User: What surface does this nanobody cover on its target, a PqqD family protein from the Bacillus subtilis group?

Target: MKVKVHKDVIVYEEDGEIILVNMIKNKFYTLDNFSSYIWTKFSEFNDIAKLIDFISGEYKVDKITVKKDIRDFIYDLARVGIVKVYE

Starting nanobody: QVQLQESGGGSVQAGGSLTLSCAASGYTSSIRLTGWFRQAPGKENEGVAAISSSGGFITYADSVKGRFTISRDNAKDTVYLRMNSLKPEDTAIYYCASAVRNYRSPISPTYWGQGTQVTVSS

Backbone model:
């Protein structure tokens, strides 16, 4: 699975929270602190499976739980038009 | 919950000025971003300007840059849009909206006002 941010989305970080704005599509959101951290990891990992392994190891949480949480977050971002998902 | 109420709309001749207000009530300490959007008759909504609760992030649509100024007064929980050098194409219903922190969801919900009409005649 690969994730790309839509070109018209402006990304701004303040106090560990990410602000996402698309002025063309009338979309603007903020992410909580942990989701903002996960967001910054999208660019570090070419494959979400490697991100899942990294988070599972770092936080000592089983991979099944991490996989569900990360996939749910990514699909929620896609549903609101912030990212595009490539399987 | 957060409620938003716009005010300050009206009619003005081209070249004139108006200032819109977006007053927030409810759990206003959870607001992270407030923006203005507009919808002209028969057109899709477009973003106009947005400001973070700290004031550290401000953005404008290209069509209004240099003419409109967004600002906030956190003591009053109010965001302002000062619109100068108004043109007939600025005629629209203007809506404010806020992204609000929600610890139940990674992605904030958005709350919208009811809108205020701005009419610019030539």

Model: It lies across the target's strands, covering a hydrophobic patch around I19, V21 and F28 that is bordered by the acidic E14 and E17. Its CDR3 continues along target T30 to a helical face bearing F73, D76 and L77. Numbering is sequential along each chain, with no antibody scheme. All structures and binding outcomes here are computer predictions, not measurements.

User: Each mutant is compared with the working design, the best so far. What does R32N do in the binder's CDR1?

Model: R32 forms a salt bridge with target E17 and rests against T30. The calculation disfavors the substitution. Asparagine hydrogen-bonds to both residues, but these neutral bonds apparently do not repay the loss of arginine.

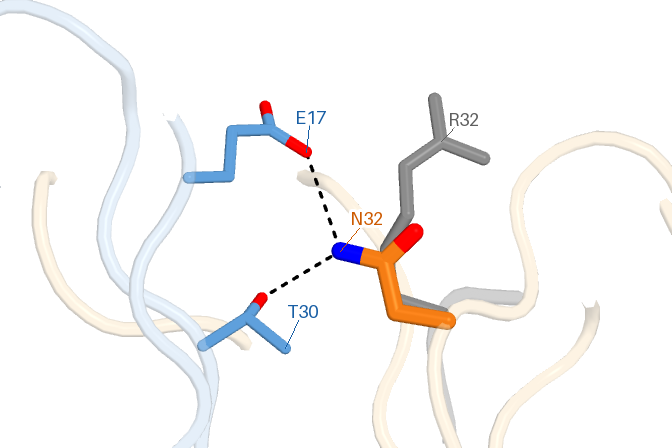
R32N beside target E17 and T30, with the old side chain gray, the new one orange and target residues blue. Throughout, dashed lines are the polar contacts of just the one model drawn; some don't hold up in repeat predictions, and the text doesn't count them.

User: And L33N, next door?

Model: Binder L33 sits against target I19 and F28. This mutant is predicted to destabilize the complex severely. Asparagine still touches both and adds a hydrogen bond to target T30, but a polar amide is probably costly in such a hydrophobic spot.

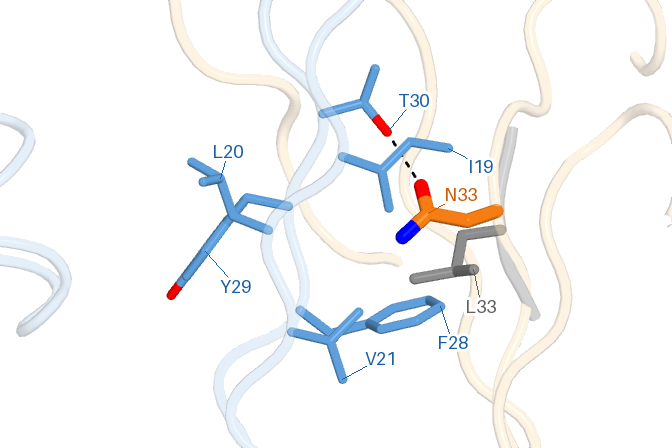
L33N among target I19, V21, F28 and T30.

User: What about R32T, S54K and A97I together?

Model: R32 meets target E17 and T30, S54 in CDR2 hydrogen-bonds to target E14, and A97 in CDR3 touches target F28. The calculation favors the trio, which becomes the working design. T32 gives up the salt bridge but hydrogen-bonds to T30. K54 makes a backbone hydrogen bond with E14 and a salt bridge with target D15, while I97 stays on F28. Charge pairing and fuller packing may both help, though no one substitution can take the credit.

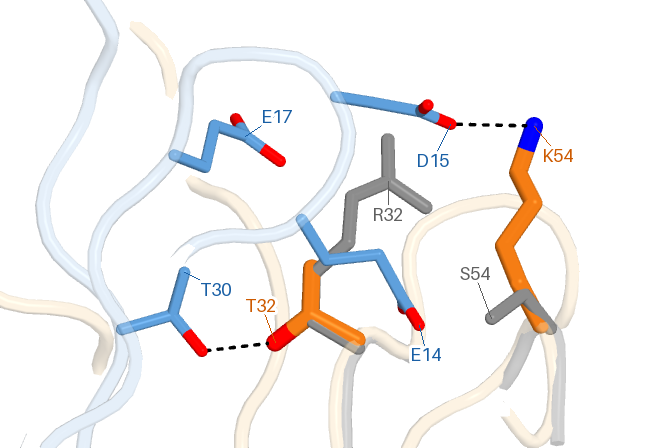
R32T and S54K with target E14, D15, E17 and T30.

User: How does L33I fare on that background?

Model: The leucine still lies on target I19 and F28. Its isomer is predicted to destabilize the complex, so L33 stays. Isoleucine keeps both partners, but binder F57 loses target I19 and binder G56 loses a backbone hydrogen bond to target E14. Branching closer to the backbone may disturb the fit.

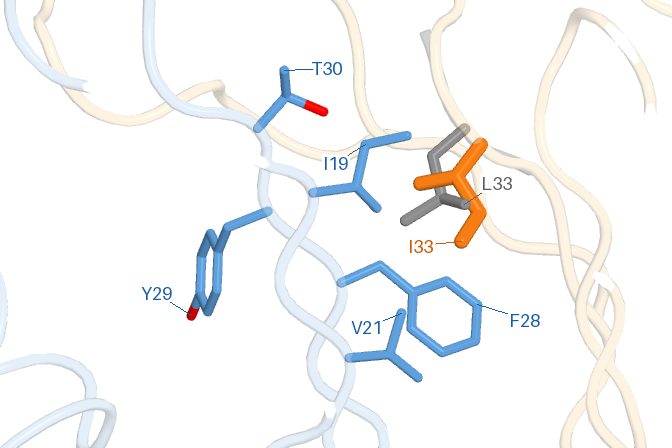
L33I near target I19, V21 and F28.

User: What happens with P106R in CDR3?

Model: P106 shares a backbone hydrogen bond with target D32 and leans on F73. Arginine is predicted to stabilize the complex and joins the working design. It preserves both contacts, adding a hydrogen bond to target S35 and a salt bridge with D69. A long, positive side chain probably suits this site between acidic residues.

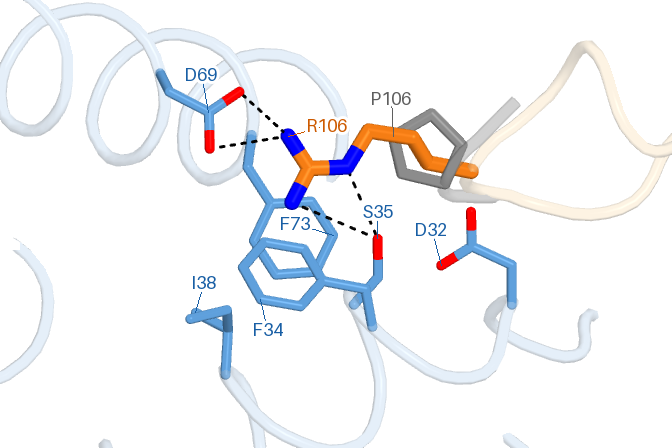
P106R with target D32, S35, D69 and F73.

User: And R106Y at the same position?

Model: R106 engages target D32, S35, D69 and F73. The calculation strongly disfavors tyrosine. Of those contacts only F73 remains, and even the backbone bond to D32 disappears. The rigid, bulky ring may push the loop out of place.

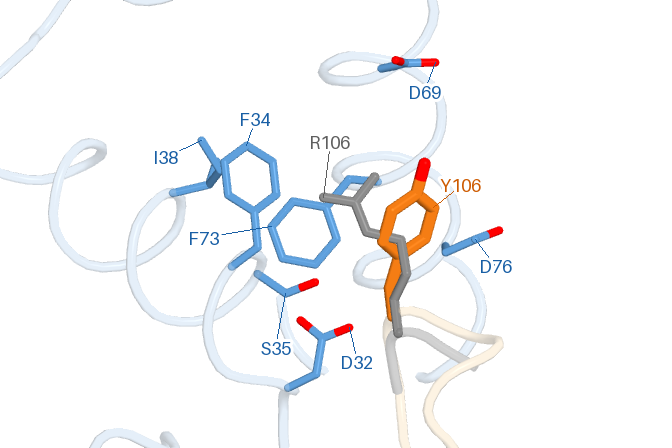
R106Y near target D32, S35, D69 and F73.

User: What about R106K?

Model: This replaces the same arginine, with its bonds to target S35 and D69. The calculation is essentially indifferent, and R106 is retained. Lysine keeps the backbone bond to target D32 and lies against S35 and F73 without bridging to D69. That suggests length and positive charge matter more than this particular salt bridge.

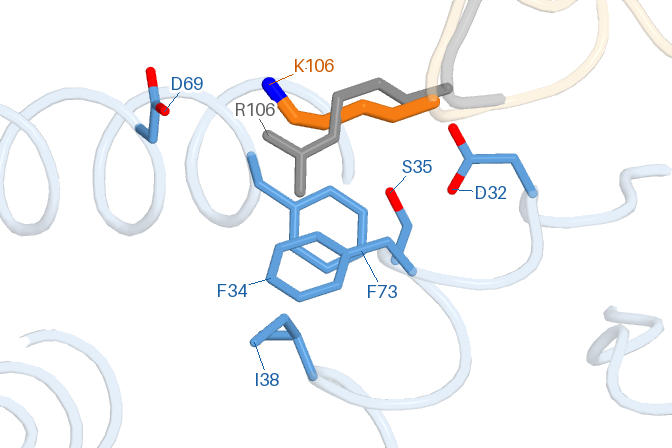
R106K near target D32, S35, D69 and F73.

User: Suppose G35T, I97L and R106N are combined?

Model: G35 in CDR1 only grazes target F28, I97 rests on that ring, and R106 spans target D32, S35, D69 and F73. The combination is heavily disfavored by the calculation. No reliable binding arrangement emerges, so there are no new contacts to interpret, and the blame cannot be divided among the substitutions.

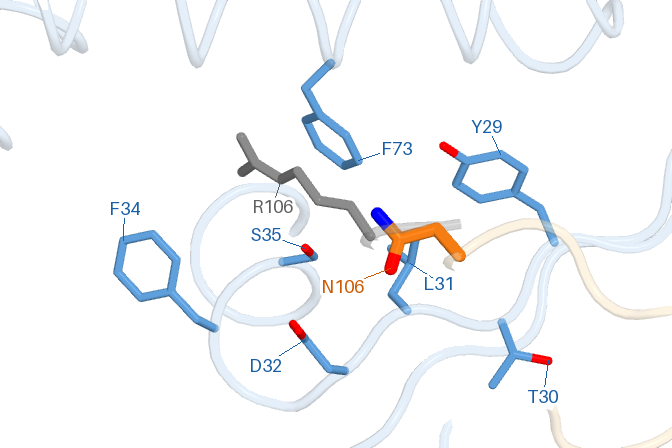
R106N with target D32, F34, S35 and F73.

User: What does S108G do in CDR3?

Model: S108 lies against target T30, hydrogen-bonding to its backbone through both main chain and side chain. Glycine is predicted to destabilize the complex greatly. Only the main-chain bond survives, and binder S52, K54 and G56 lose their hydrogen bonds to target E14. Removing the side chain and loosening the loop may let the whole nanobody shift.

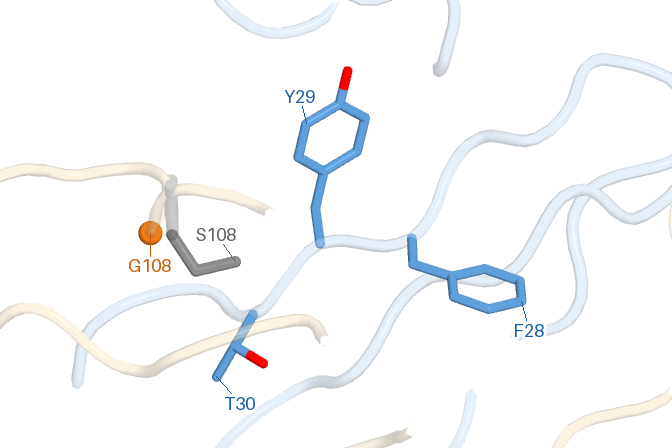
S108G beside target F28, Y29 and T30.

User: Back at binder position 106, how about R106H?

Model: Arginine there bonds to target S35 and D69, besides meeting D32 and F73. Histidine is disfavored by the calculation. It retains the D32 backbone bond and the F73 contact but loses S35 and D69. Being shorter and mostly neutral, it probably cannot stand in for arginine as lysine does.

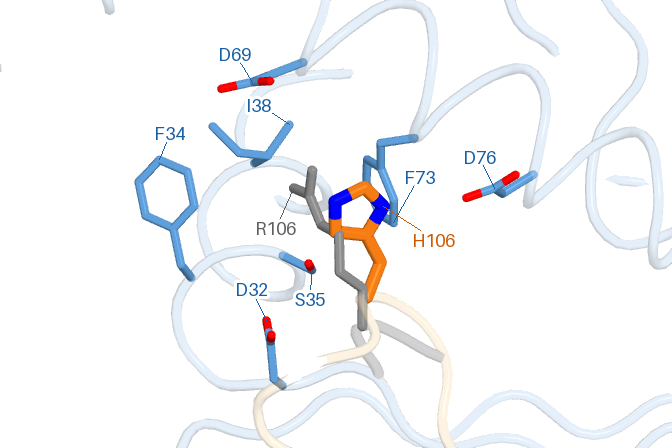
R106H near target D32, S35, D69 and F73.

User: And S108Y?

Model: The serine's contacts are confined to target T30. Tyrosine is predicted to stabilize the complex, and the working design takes it on. The main-chain bond to T30 persists, while the new residue spreads over target E17, T30, L31 and D32 and hydrogen-bonds to E17. A flat ring with a polar tip seems well matched to this partly polar surface.

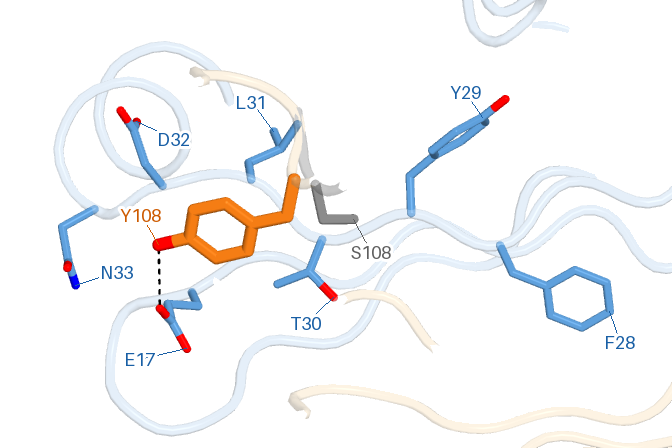
S108Y with target E17, T30, L31 and D32.

User: What if that tyrosine becomes leucine, Y108L?

Model: Y108 covers target E17 and T30 through D32, with hydrogen bonds to E17 and T30. The calculation disfavors leucine by a wide margin. It touches only T30, both bonds vanish, and binder R106 loses its backbone bond to target D32. Hydrophobic bulk alone seems inadequate, since serine and tyrosine each offer a hydroxyl and each outdo glycine or leucine in their comparisons.

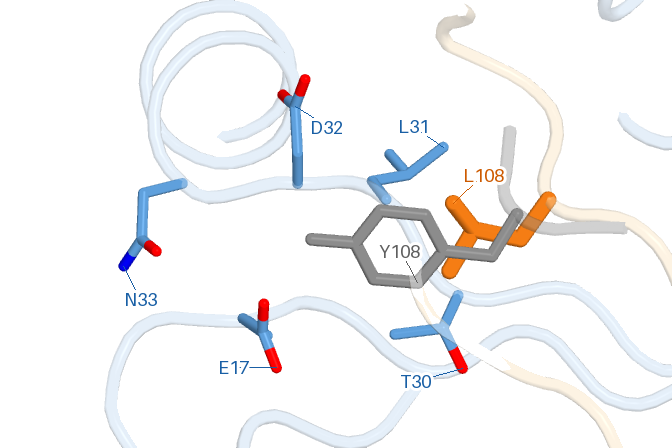
Y108L near target E17, T30, L31 and D32.

User: How do G35F, I97P and S105A fare together?

Model: Binder G35 brushes target F28, I97 sits on it, and S105 in CDR3 hardly reaches target D32. A large destabilization of the complex is predicted. F35 contacts target M23, N26 and F28, P97 stays on F28, and A105 remains peripheral. Meanwhile, framework G47 loses its backbone bond to M23. The added ring could crowd the interface, or proline could distort the base of CDR3, but this mutant cannot separate those effects.

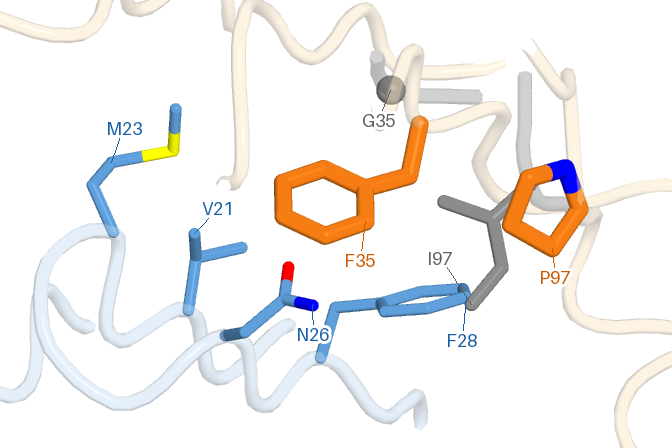
G35F and I97P with target V21, M23, N26 and F28.

User: What about S52R in CDR2?

Model: S52 hydrogen-bonds to target E14. Arginine is strongly disfavored by the calculation. It forms salt bridges with target E14 and D15 and touches I19, yet binder K54 loses its packing and backbone bond with E14. The long side chain probably displaces a neighbor that is already well placed.

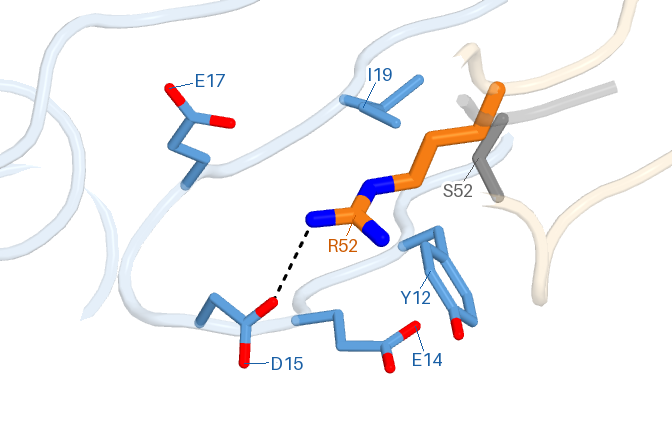
S52R among target E14, D15, E17 and I19.

User: And the combination of T32L, I107L and Y108H?

Model: Binder T32 hydrogen-bonds to target T30, and I107 nestles among target Y29, L31, D76, L77 and V80. Y108 bonds to target E17 and T30. Together the substitutions are predicted to destabilize the complex sharply. L32 touches T30 without a hydrogen bond, L107 keeps only Y29 and D76, and H108 scarcely meets the target. CDR3 seems to lose its seating, though no single substitution can be held responsible.

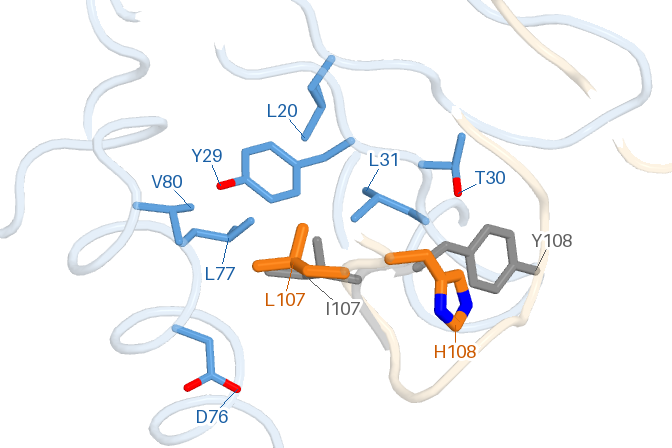
I107L and Y108H with target Y29, T30, L31, D76, L77 and V80.

User: How does S52K compare with the working design?

Model: It too removes the serine that hydrogen-bonds to target E14. The calculation disfavors it heavily. Lysine pairs with target E17 and touches I19, and binder K54 again loses its hold on E14. Both long, basic replacements gain salt bridges yet fare badly, which suggests there is room here only for something small.

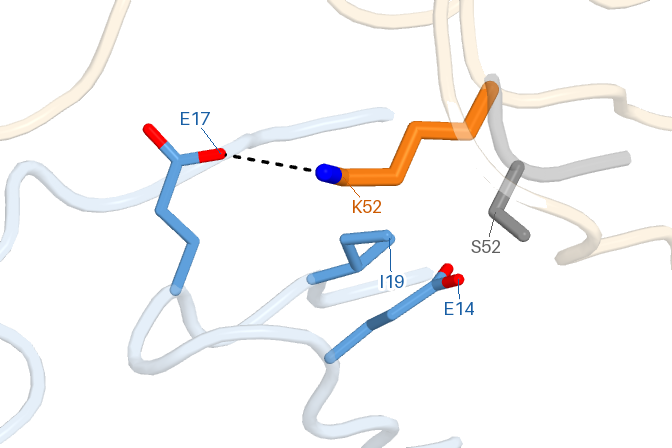
S52K near target E14, E17 and I19.

User: What does F57L do in CDR2?

Model: F57 lies across target I10, Y12, I19 and V21. Predicted stability is about unchanged, so phenylalanine stays. Leucine keeps only Y12, but binder A50 now touches V21 and binder S53 gains hydrogen bonds to target E14. Those adjustments may offset the lost packing.

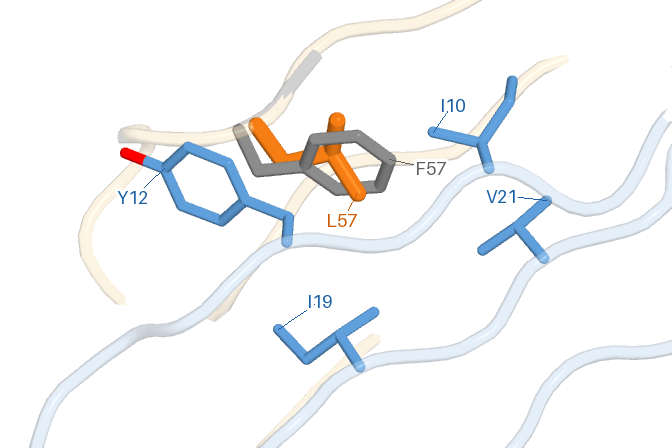
F57L with target I10, Y12, I19 and V21.

User: And R106D?

Model: The arginine bonds to target D32, S35 and D69 and leans on F73. Aspartate is predicted to destabilize the complex. It keeps the D32 backbone bond, the S35 hydrogen bond and the F73 contact, but loses D69 and puts a negative charge close to D32. Repulsion there is a plausible cost.

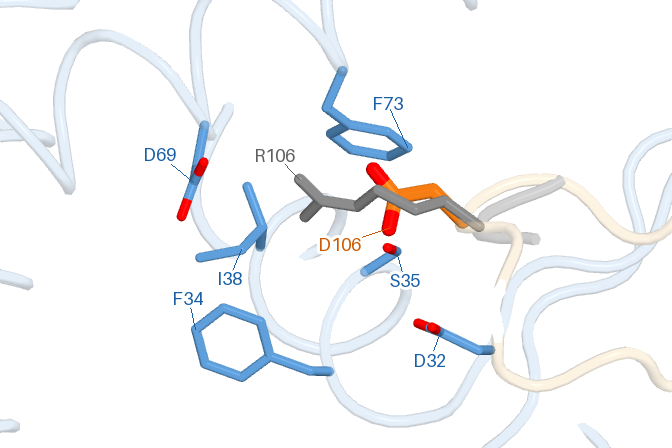
R106D near target D32, S35, D69 and F73.

User: Which design comes out best overall?

Model: The one carrying R32T, S54K, A97I, P106R and S108Y. The calculation favors it far above the starting nanobody and models its interface with confidence.

Final nanobody: QVQLQESGGGSVQAGGSLTLSCAASGYTSSITLTGWFRQAPGKENEGVAAISSKGGFITYADSVKGRFTISRDNAKDTVYLRMNSLKPEDTAIYYCISAVRNYRSRIYPTYWGQGTQVTVSS

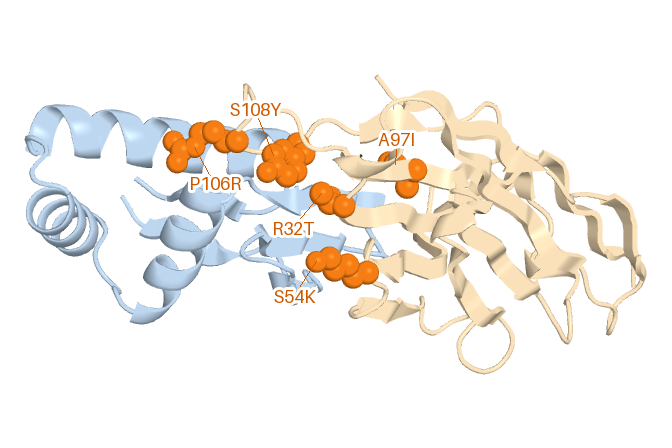
The whole final complex, with the target pale blue, the binder pale orange and side chains that differ from the start as orange spheres.

User: So what does this target want from a binder?

Model: The predictions favor hydrophobic cover for the target's I19, V21 and F28, with leucine preferred at binder position 33. Binder F37, A50 and I97 also surround F28, while position 57 accepts phenylalanine or leucine. Beside target E14, they favor a small hydrogen-bonding serine at binder 52. K54 reaches target D15, although it appears only as part of a combination, as do T32 and I97.

In CDR3, they favor a long, positive side chain at 106, either arginine or lysine, and tyrosine at 108, with backbone hydrogen bonds to target D32 and T30. Between them, I107 fills the hydrophobic site by target Y29, L77 and V80, though it is never varied alone.

The substitutions to avoid, by these predictions, are asparagine or isoleucine at binder 33, long basic residues at 52, rings or negative charge at 106, and glycine or leucine at 108. Both mutants that enlarge binder G35 also fare badly, with other substitutions clouding the cause. Acidic as this surface is, an added salt bridge appears worthwhile only where the side chain fits without dislodging its neighbors.